The target is a sigma-70 family RNA polymerase sigma factor from Planctomycetota.

Target sequence: MREDVLEHFVRELTGHQNRLYGYIYSLVGDHDRAADVLQETNLALWRRAAEYDPARPFLPWAFGVARMQVLAHLRDRRRDRLLLDAELAELLAEDVQRESAKLDRIQAALRECLGKLSEANRELVERRYFRSEPLEQIAQRAGRTLSAIKVALLRVRRQLGECVQRRLSADA

Starting nanobody, numbered sequentially: QVQLVETGGGLVQPGGSLRLSCTASGFTFSRYIMTWYRQAPGKQRELVAVIGNDGSSTNYTDSVRGRFTISRDNTKNMVYLQMNSLKPEDTAVYYCNVIGNNSWGQGTQVTVSS

Predicted structure:
Amino acid sequence: MREDVLEHFVRELTGHQNRLYGYIYSLVGDHDRAADVLQETNLALWRRAAEYDPARPFLPWAFGVARMQVLAHLRDRRRDRLLLDAELAELLAEDVQRESAKLDRIQAALRECLGKLSEANRELVERRYFRSEPLEQIAQRAGRTLSAIKVALLRVRRQLGECVQRRLSADA
Amino acid sequence: QVQLVETGGGLVQPGGSLRLSCTASGFTFSRYIMTWYRQAPGKQRELVAVIGNDGSSTNYTDSVRGRFTISRDNTKNMVYLQMNSLKPEDTAVYYCNVIGNNSWGQGTQVTVSS
Repeated sequence: MREDVLEHFVRELTGHQNRLYGYIYSLVGDHDRAADVLQETNLALWRRAAEYDPARPFLPWAFGVARMQVLAHLRDRRRDRLLLDAELAELLAEDVQRESAKLDRIQAALRECLGKLSEANRELVERRYFRSEPLEQIAQRAGRTLSAIKVALLRVRRQLGECVQRRLSADA
Repeated sequence: QVQLVETGGGLVQPGGSLRLSCTASGFTFSRYIMTWYRQAPGKQRELVAVIGNDGSSTNYTDSVRGRFTISRDNTKNMVYLQMNSLKPEDTAVYYCNVIGNNSWGQGTQVTVSS
């Protein structure tokens, strides 16, 4: 029972290191800092292994822990640079590697893909991700339901992820 | 830069024992979760064992559980794999690593044959 949960946890942790690295790197933008934060994240997850619920997806829980470690790491540097939102970072995590040049390409591709969004979708991204407005407030201002805003954000995130992936492949 | 040197491999008969060692440098060893992997000819590299940063927590793949023991010495920056009751299926190149590192050492060859 506990042994089975621990074995599952170890498999998930070791198998998802690249995705965890990609998530952290997209938030901090620096290889050395991402490597440090990844190790602090691994330790934090390891200490919490007994809290892991194997009936729930590993990565959302692990990304939550990683975000807390990123925020702790960046407290002395807040407002120094624009960070990707955690939800966007999750969409891009698989494509990010440990190379800073690849992150630069991803950020450039994201900027271009943001420019291709419709005005309505660009405003939605700006309010949610750059202004950090709560979804309820965004829905109220748009005259739409909360569910409609959530669906719209999901679609925009998927569109951005696909656009970035196409651009990274084309640059090969 | 993470540097890992594996030693202790060799040729051994079925039922025999070997102790692998890994010397680590270039990082703060006591803060890292350490692993052993192995790669048999024509197969993908697979996880064998994992040990937490202070040595108190370990786990193993099912095929080696009860036969292999991972341990570490944080004062010497060493991780070990004691391999008992060796089988021909354990024949592989064995690698140590830190979790999150994609660079690998040369490994150490373990060959179990009659």

All structures and effects of sequence changes here are inferred from computer predictions, with nothing measured.

## Mutant 1: N101G

The binder's N101, in CDR3, has no consistent contact with the target. With N101G, predicted affinity is essentially unchanged. Glycine makes no steady contact either, so the amide seems dispensable. The starting design remains the parent.

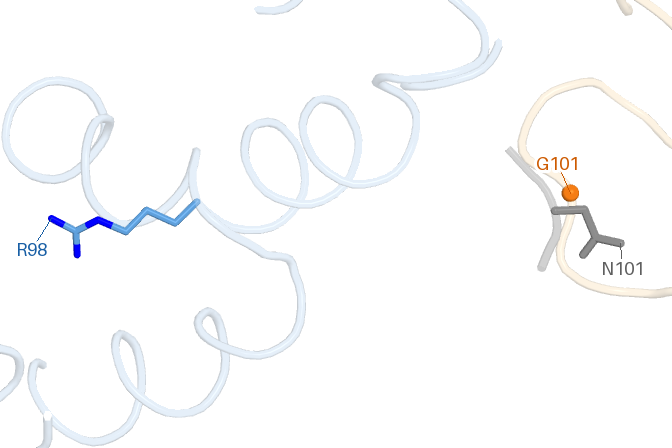
N101G near target R98, with the old side chain in gray, the new one in orange and target residues in blue. Throughout, dashed lines are the polar contacts of just the one model drawn; the discussion ignores those that don't recur across predictions.

## Mutant 2: N102Q

Next along CDR3, N102 only grazes target N18. Lengthening it to glutamine makes no real difference in silico. Q102 finds no regular partner, and binder I99 loses its contact with target T14 at no evident cost. The parent stays.

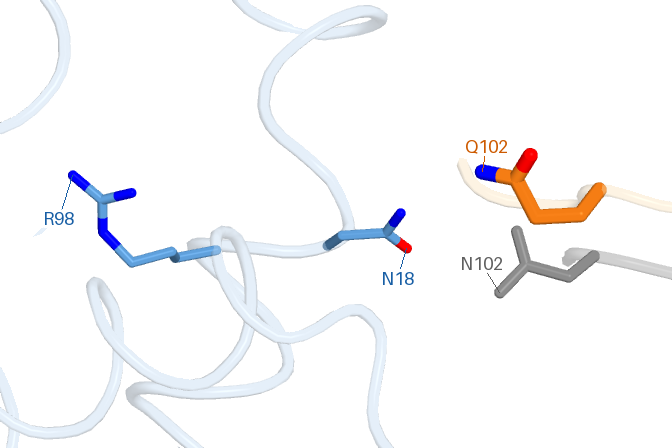
N102Q with target N18 and R98.

## Mutant 3: Y32R and N59T

Y32 in CDR1 rests against target Q39, and N59 in CDR2 against target V10. The mutant is predicted to bind much more tightly and becomes the parent.

R32 keeps the Q39 contact, while T59 reaches both L6 and V10. Threonine's methyl group plausibly suits these hydrophobic residues better than an amide does, though either edit could be responsible. The gain comes despite binder R31 now lying near the like charge of target R47.

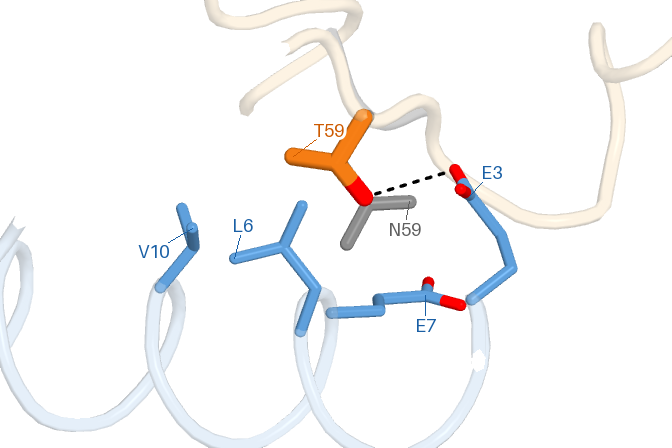
N59T with target E3, L6, E7 and V10.

## Mutant 4: R31L and G100V

R31 in CDR1 forms a salt bridge with target E40 and sits near R47, while G100 in CDR3 brushes target Q17. Predicted affinity falls sharply, and both edits are dropped.

The model cannot place this mutant reliably. Leucine cannot form the salt bridge, and valine restricts a backbone that glycine leaves flexible, so there are two plausible causes.

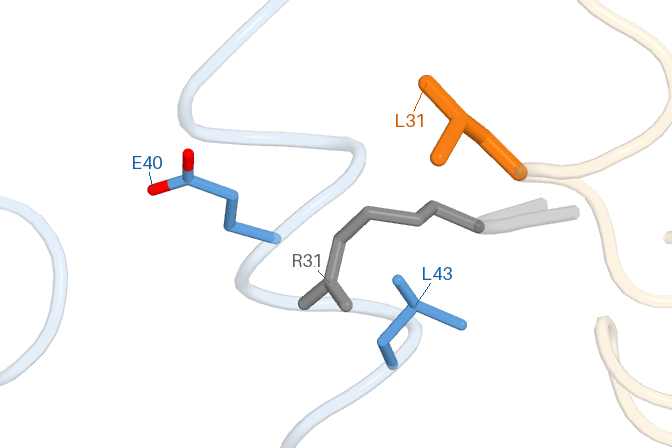
R31L with target E40 and L43.

## Mutant 5: I99R and G100A

I99 in CDR3 nestles against target L13, T14 and N42, with a backbone hydrogen bond to Q39. Its neighbor G100 lightly contacts Q17. By the model, this mutant is far less likely to bind, so the parent stands.

No dependable binding mode emerges. A long, charged arginine seems a poor substitute for isoleucine beside L13, although losing the glycine may also matter.

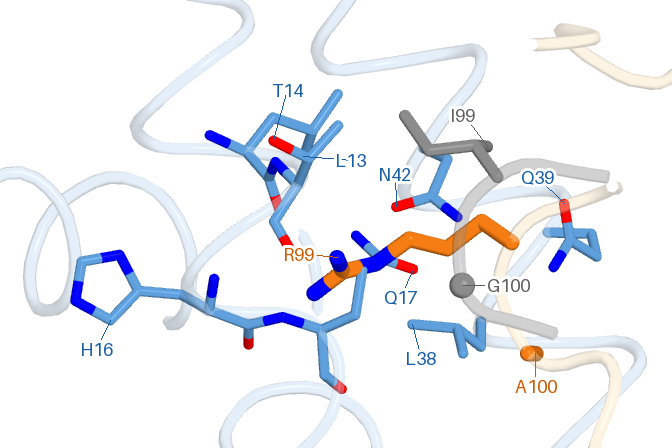
I99R and G100A laid onto the parent's pose, with target residues including L13, T14, Q17, Q39 and N42.

## Mutant 6: V50I and G100R

V50 in CDR2 sits against target V10 and W46, and G100 is at the edge of Q17. The pair underperforms badly in silico and is discarded.

The predicted complex is too uncertain to read contacts from. Isoleucine's extra carbon might crowd a snug hydrophobic site, or arginine might disturb CDR3.

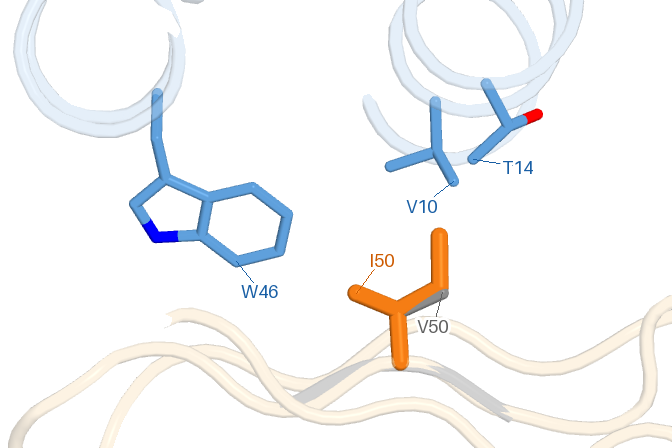
V50I laid onto the parent's pose, with target V10, T14 and W46.

## Mutant 7: N53V and S57F

Both edits are in CDR2, where N53 touches target L43 and S57 touches target W46. The mutant is predicted to bind more weakly, and the parent is kept.

V53 still meets L43, and F57 spreads across L6, E7, V10 and W46. Binder L47 and I99 pick up target T14 and Q17, respectively. However, binder T59 loses L6, and binder R65 loses a salt bridge with target E3. The ring may be displacing useful contacts, but the effect of N53V cannot be separated out.

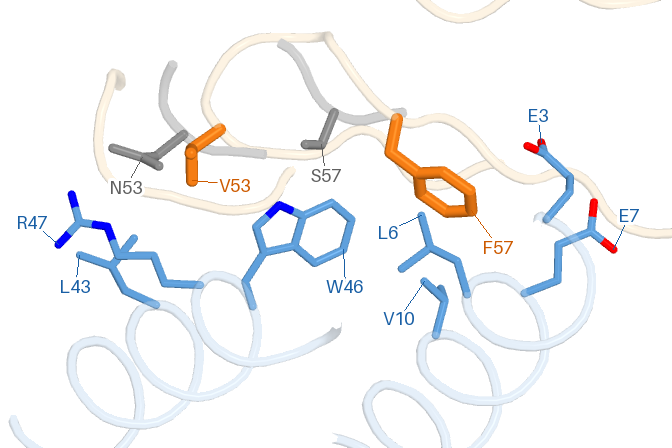
S57F and N53V with target residues including L6, E7, V10, L43 and W46.

## Mutant 8: R32L and V50F

In the parent, R32 leans on target Q39, and V50 on target V10 and W46. Predicted affinity drops steeply, so neither edit is kept.

Both new residues retain those partners. In CDR3, I99 trades target N42 for Q17, and G100 gains a backbone hydrogen bond to Q17. These contacts do not explain so large a loss. Still, both mutants that enlarge V50 fare poorly, which hints at limited room there.

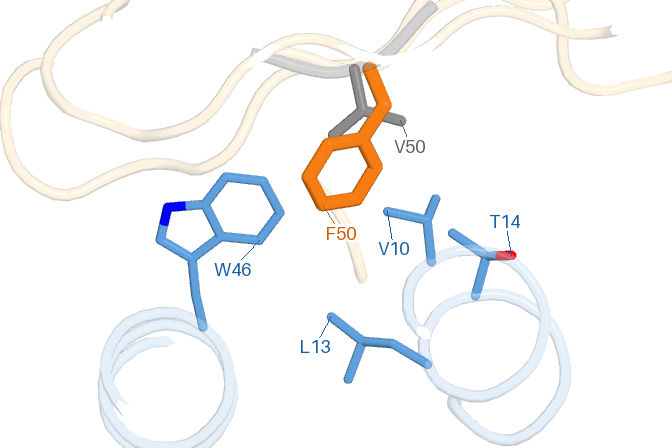
V50F with target V10, L13, T14 and W46.

## Mutant 9: R32Y and G52A

R32, which contacts target Q39, reverts to tyrosine. G52 in CDR2, which just skims target W46, gains a methyl group. The result is far less likely to bind, by the model, and is set aside.

Y32 still touches Q39, A52 presses against W46, and binder R31 is no longer close to target R47. None of that looks harmful. The reversion may undo part of mutant 3's gain, or alanine may hold CDR2 slightly off the tryptophan.

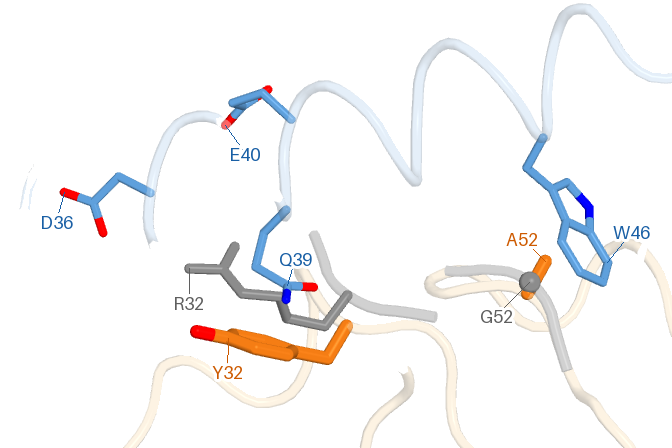
R32Y and G52A with target D36, Q39, E40 and W46.

## Mutant 10: R32Y and I99Y

The same reversion beside target Q39 now comes with tyrosine in place of I99, which contacts target L13, T14 and N42 and hydrogen bonds to Q39 through its backbone. This combination is predicted to bind much more weakly, leaving the parent in place.

The model settles on no trustworthy arrangement. An aromatic ring may not fit the site that isoleucine fills, but R32Y could contribute too.

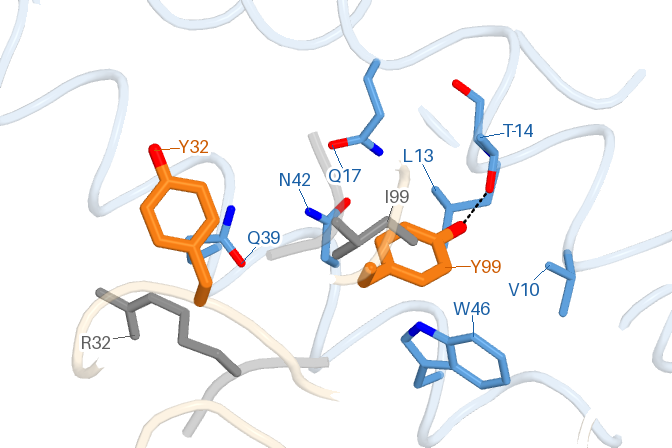
I99Y and R32Y with target residues including L13, T14, Q17, Q39 and N42.

## Mutant 11: T58K

T58 in CDR2 makes only glancing contact with target E3 and L6. The lysine mutant performs about like the parent in silico and is not adopted. K58 merely brushes L6 and forms no salt bridge with E3, suggesting that this side chain lies mostly outside the interface.

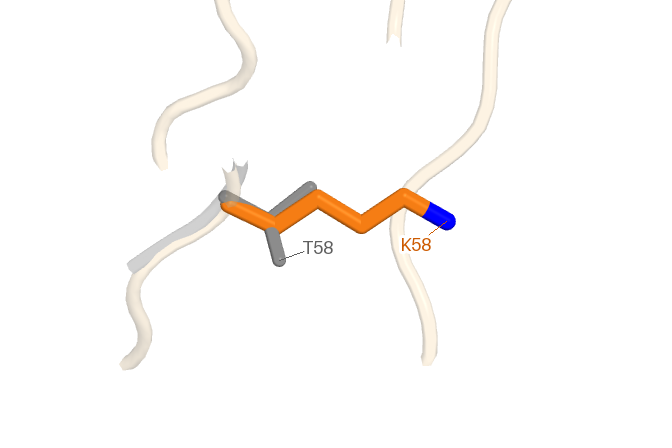
T58K, with no target residue close enough to be drawn.

## Mutant 12: I33N and T59M

I33 in CDR1 lies against target N42 and W46, and T59 against target L6 and V10. Predicted affinity plunges, and the parent is retained.

The binder's placement becomes uncertain. Asparagine probably covers the tryptophan poorly compared with isoleucine, and methionine may be too long for the threonine's spot. Either could account for the loss.

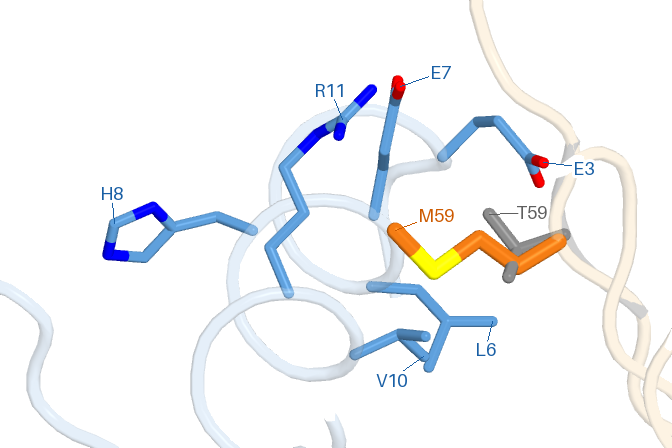
T59M laid onto the parent's pose, with target residues including L6, E7 and V10.

## Mutant 13: R32I

This time R32, resting on target Q39, is edited alone. The mutant outperforms the parent in silico and replaces it.

I32 itself hardly reaches Q39, and the gains appear in CDR3. I99 adds a contact with target Q17 and a backbone hydrogen bond to N42, while G100 forms a backbone hydrogen bond to Q17. A compact residue at 32 may let CDR3 settle closer. Mutant 8, with L32, shows similar Q17 contacts, but V50F may mask any benefit there.

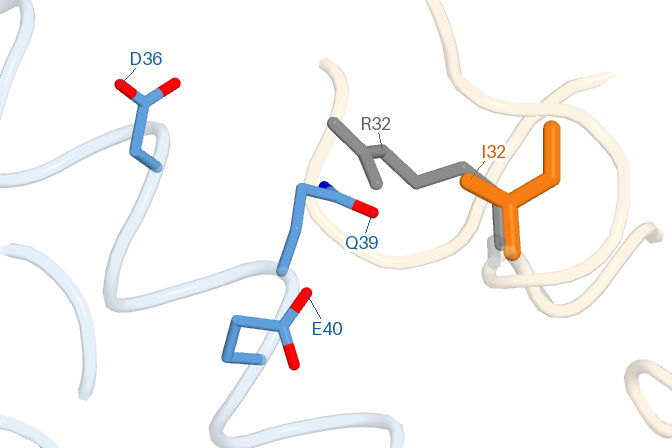
R32I with target D36, Q39 and E40.

## Mutant 14: I99H

I99 now contacts target L13, T14 and Q17, with backbone hydrogen bonds to Q39 and N42. With histidine here, the binder is much less likely to bind, by the model, and the edit is dropped.

No reliable pose is found. This single edit shows that position 99 is sensitive in its own right. Together with the arginine and tyrosine mutants, it suggests that the site disfavors polar or ring-shaped side chains.

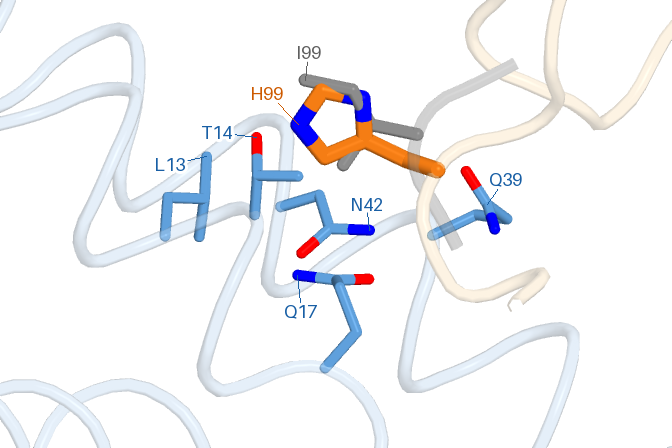
I99H with target L13, T14, Q17, Q39 and N42.

## Mutant 15: I99L

The same I99, set against target L13, T14 and Q17 and hydrogen bonded to Q39 and N42, is swapped for its isomer. Predicted affinity rises, making this the new parent.

L99 preserves all those interactions and also fits against N42, while framework residue L47 gains contact with target T14. Leucine has the same size and hydrophobicity but branches one carbon farther out, which likely matches the site's shape better.

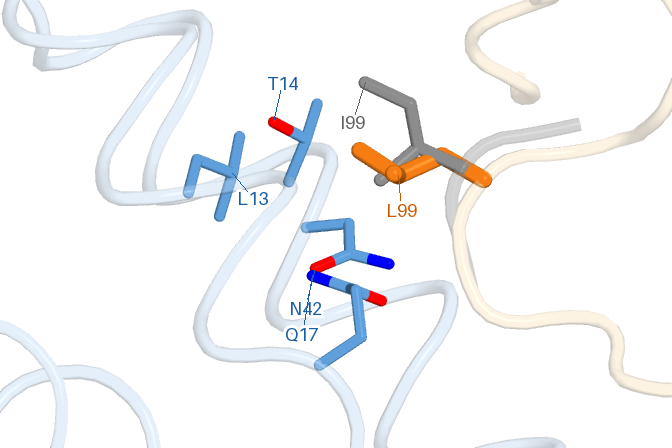
I99L with target L13, T14, Q17 and N42.

## Mutant 16: T59N and N101S

T59, currently touching target L6, E7 and V10, returns to asparagine. N101, which grazes target Q39, becomes serine. The mutant underperforms in silico and is not carried forward.

N59 keeps only L6, and S101 faintly contacts T14. Since N101G is neutral earlier on, the reversion is the likelier cause, in keeping with a preference for threonine beside V10.

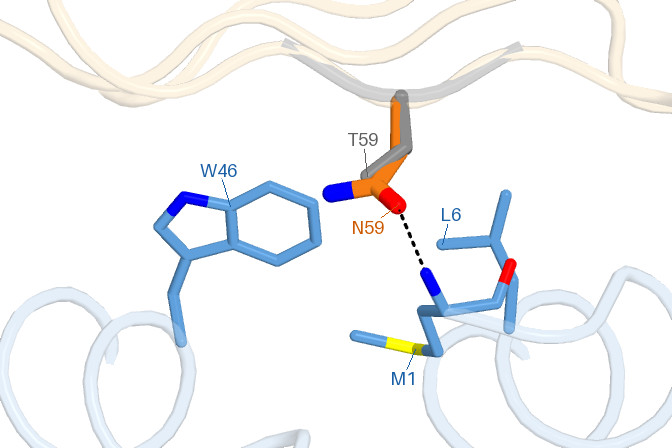
T59N with the parent laid onto the new pose, showing target M1, L6 and W46.

## Mutant 17: T58Q and G100R

T58 is in slight contact with target L6, and G100 makes a backbone hydrogen bond to target Q17. This mutant is predicted to bind more weakly, so the parent holds.

Q58 remains peripheral. R100 stretches over target Q17, Y21 and L38 and hydrogen bonds to N18, and binder I32, S57 and R65 also gain contacts. However, binder L47 and L99 both lose target T14, and L99 loses its backbone bond to Q39. Arginine seems to win its contacts by unseating its neighbor, though it is not tested alone.

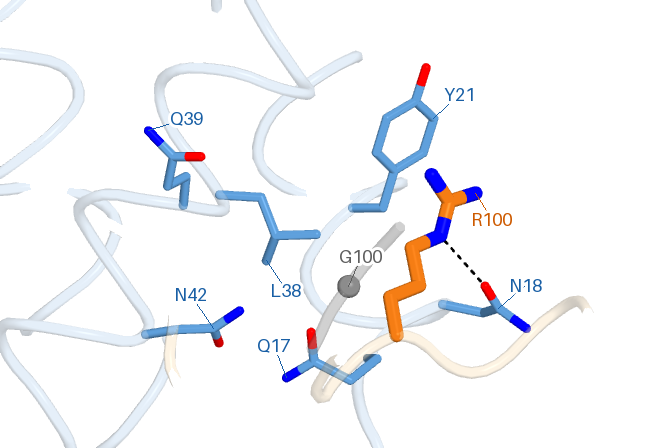
G100R with target Q17, N18, Y21, L38, Q39 and N42.

## Mutant 18: S57K and T58E

S57 lies against target W46, and T58 just reaches target L6. The mutant is predicted to bind more tightly, and both edits are kept.

K57 contacts L6, W46 and A49, while E58 has no steady partner. Lysine's flexible hydrocarbon stem may cover this nonpolar surface while leaving its charge in solvent, although the edits are not separated. As with F57, binder T59 loses L6 and binder R65 loses its salt bridge to E3, so those losses alone are unlikely to explain mutant 7.

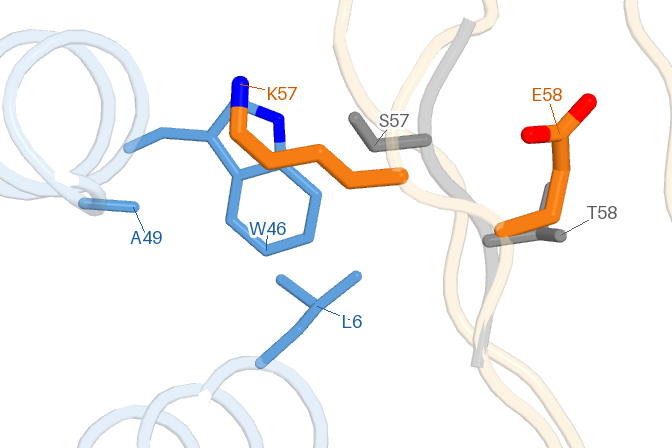
S57K and T58E with target L6, W46 and A49.

## What the target wants

Mutant 18 is the best design overall, carrying Y32I, S57K, T58E, N59T and I99L. It is predicted to bind much more tightly than the starting nanobody, with a confidently modelled interface.

Final sequence: QVQLVETGGGLVQPGGSLRLSCTASGFTFSRIIMTWYRQAPGKQRELVAVIGNDGSKETYTDSVRGRFTISRDNTKNMVYLQMNSLKPEDTAVYYCNVLGNNSWGQGTQVTVSS

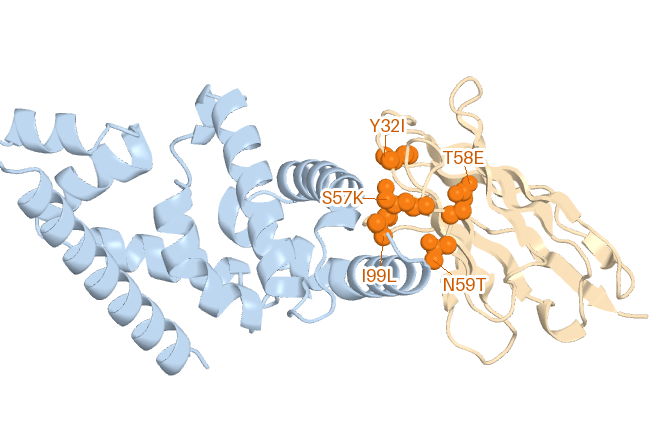
The final complex, with the target in pale blue, the binder in pale orange and side chains that differ from the start as orange spheres.

The predictions favor close-fitting, mostly aliphatic side chains against the target's helices. The clearest preference is at binder position 99, where leucine fits among target L13, T14, Q17 and N42 and the backbone bonds to Q39 and N42. Isoleucine is favored over arginine at 32, apparently through its effect on CDR3.

The remaining preferences rest on paired edits and are less certain. Binder I33, V50 and K57 cover target W46, with V50 and the small T59 meeting V10. Binder R31 supplies a positive charge for target E40, and glycine appears best at 52 and 100. Positions 58, 101 and 102 look tolerant.

The predictions argue against histidine at 99 and, more tentatively, against arginine or tyrosine there, extra bulk at 50, an aromatic ring at 57 and a polar residue at 33. Added contacts are a poor guide on their own, since the mutants with F57 and R100 both reach more of the target yet have lower predicted affinity.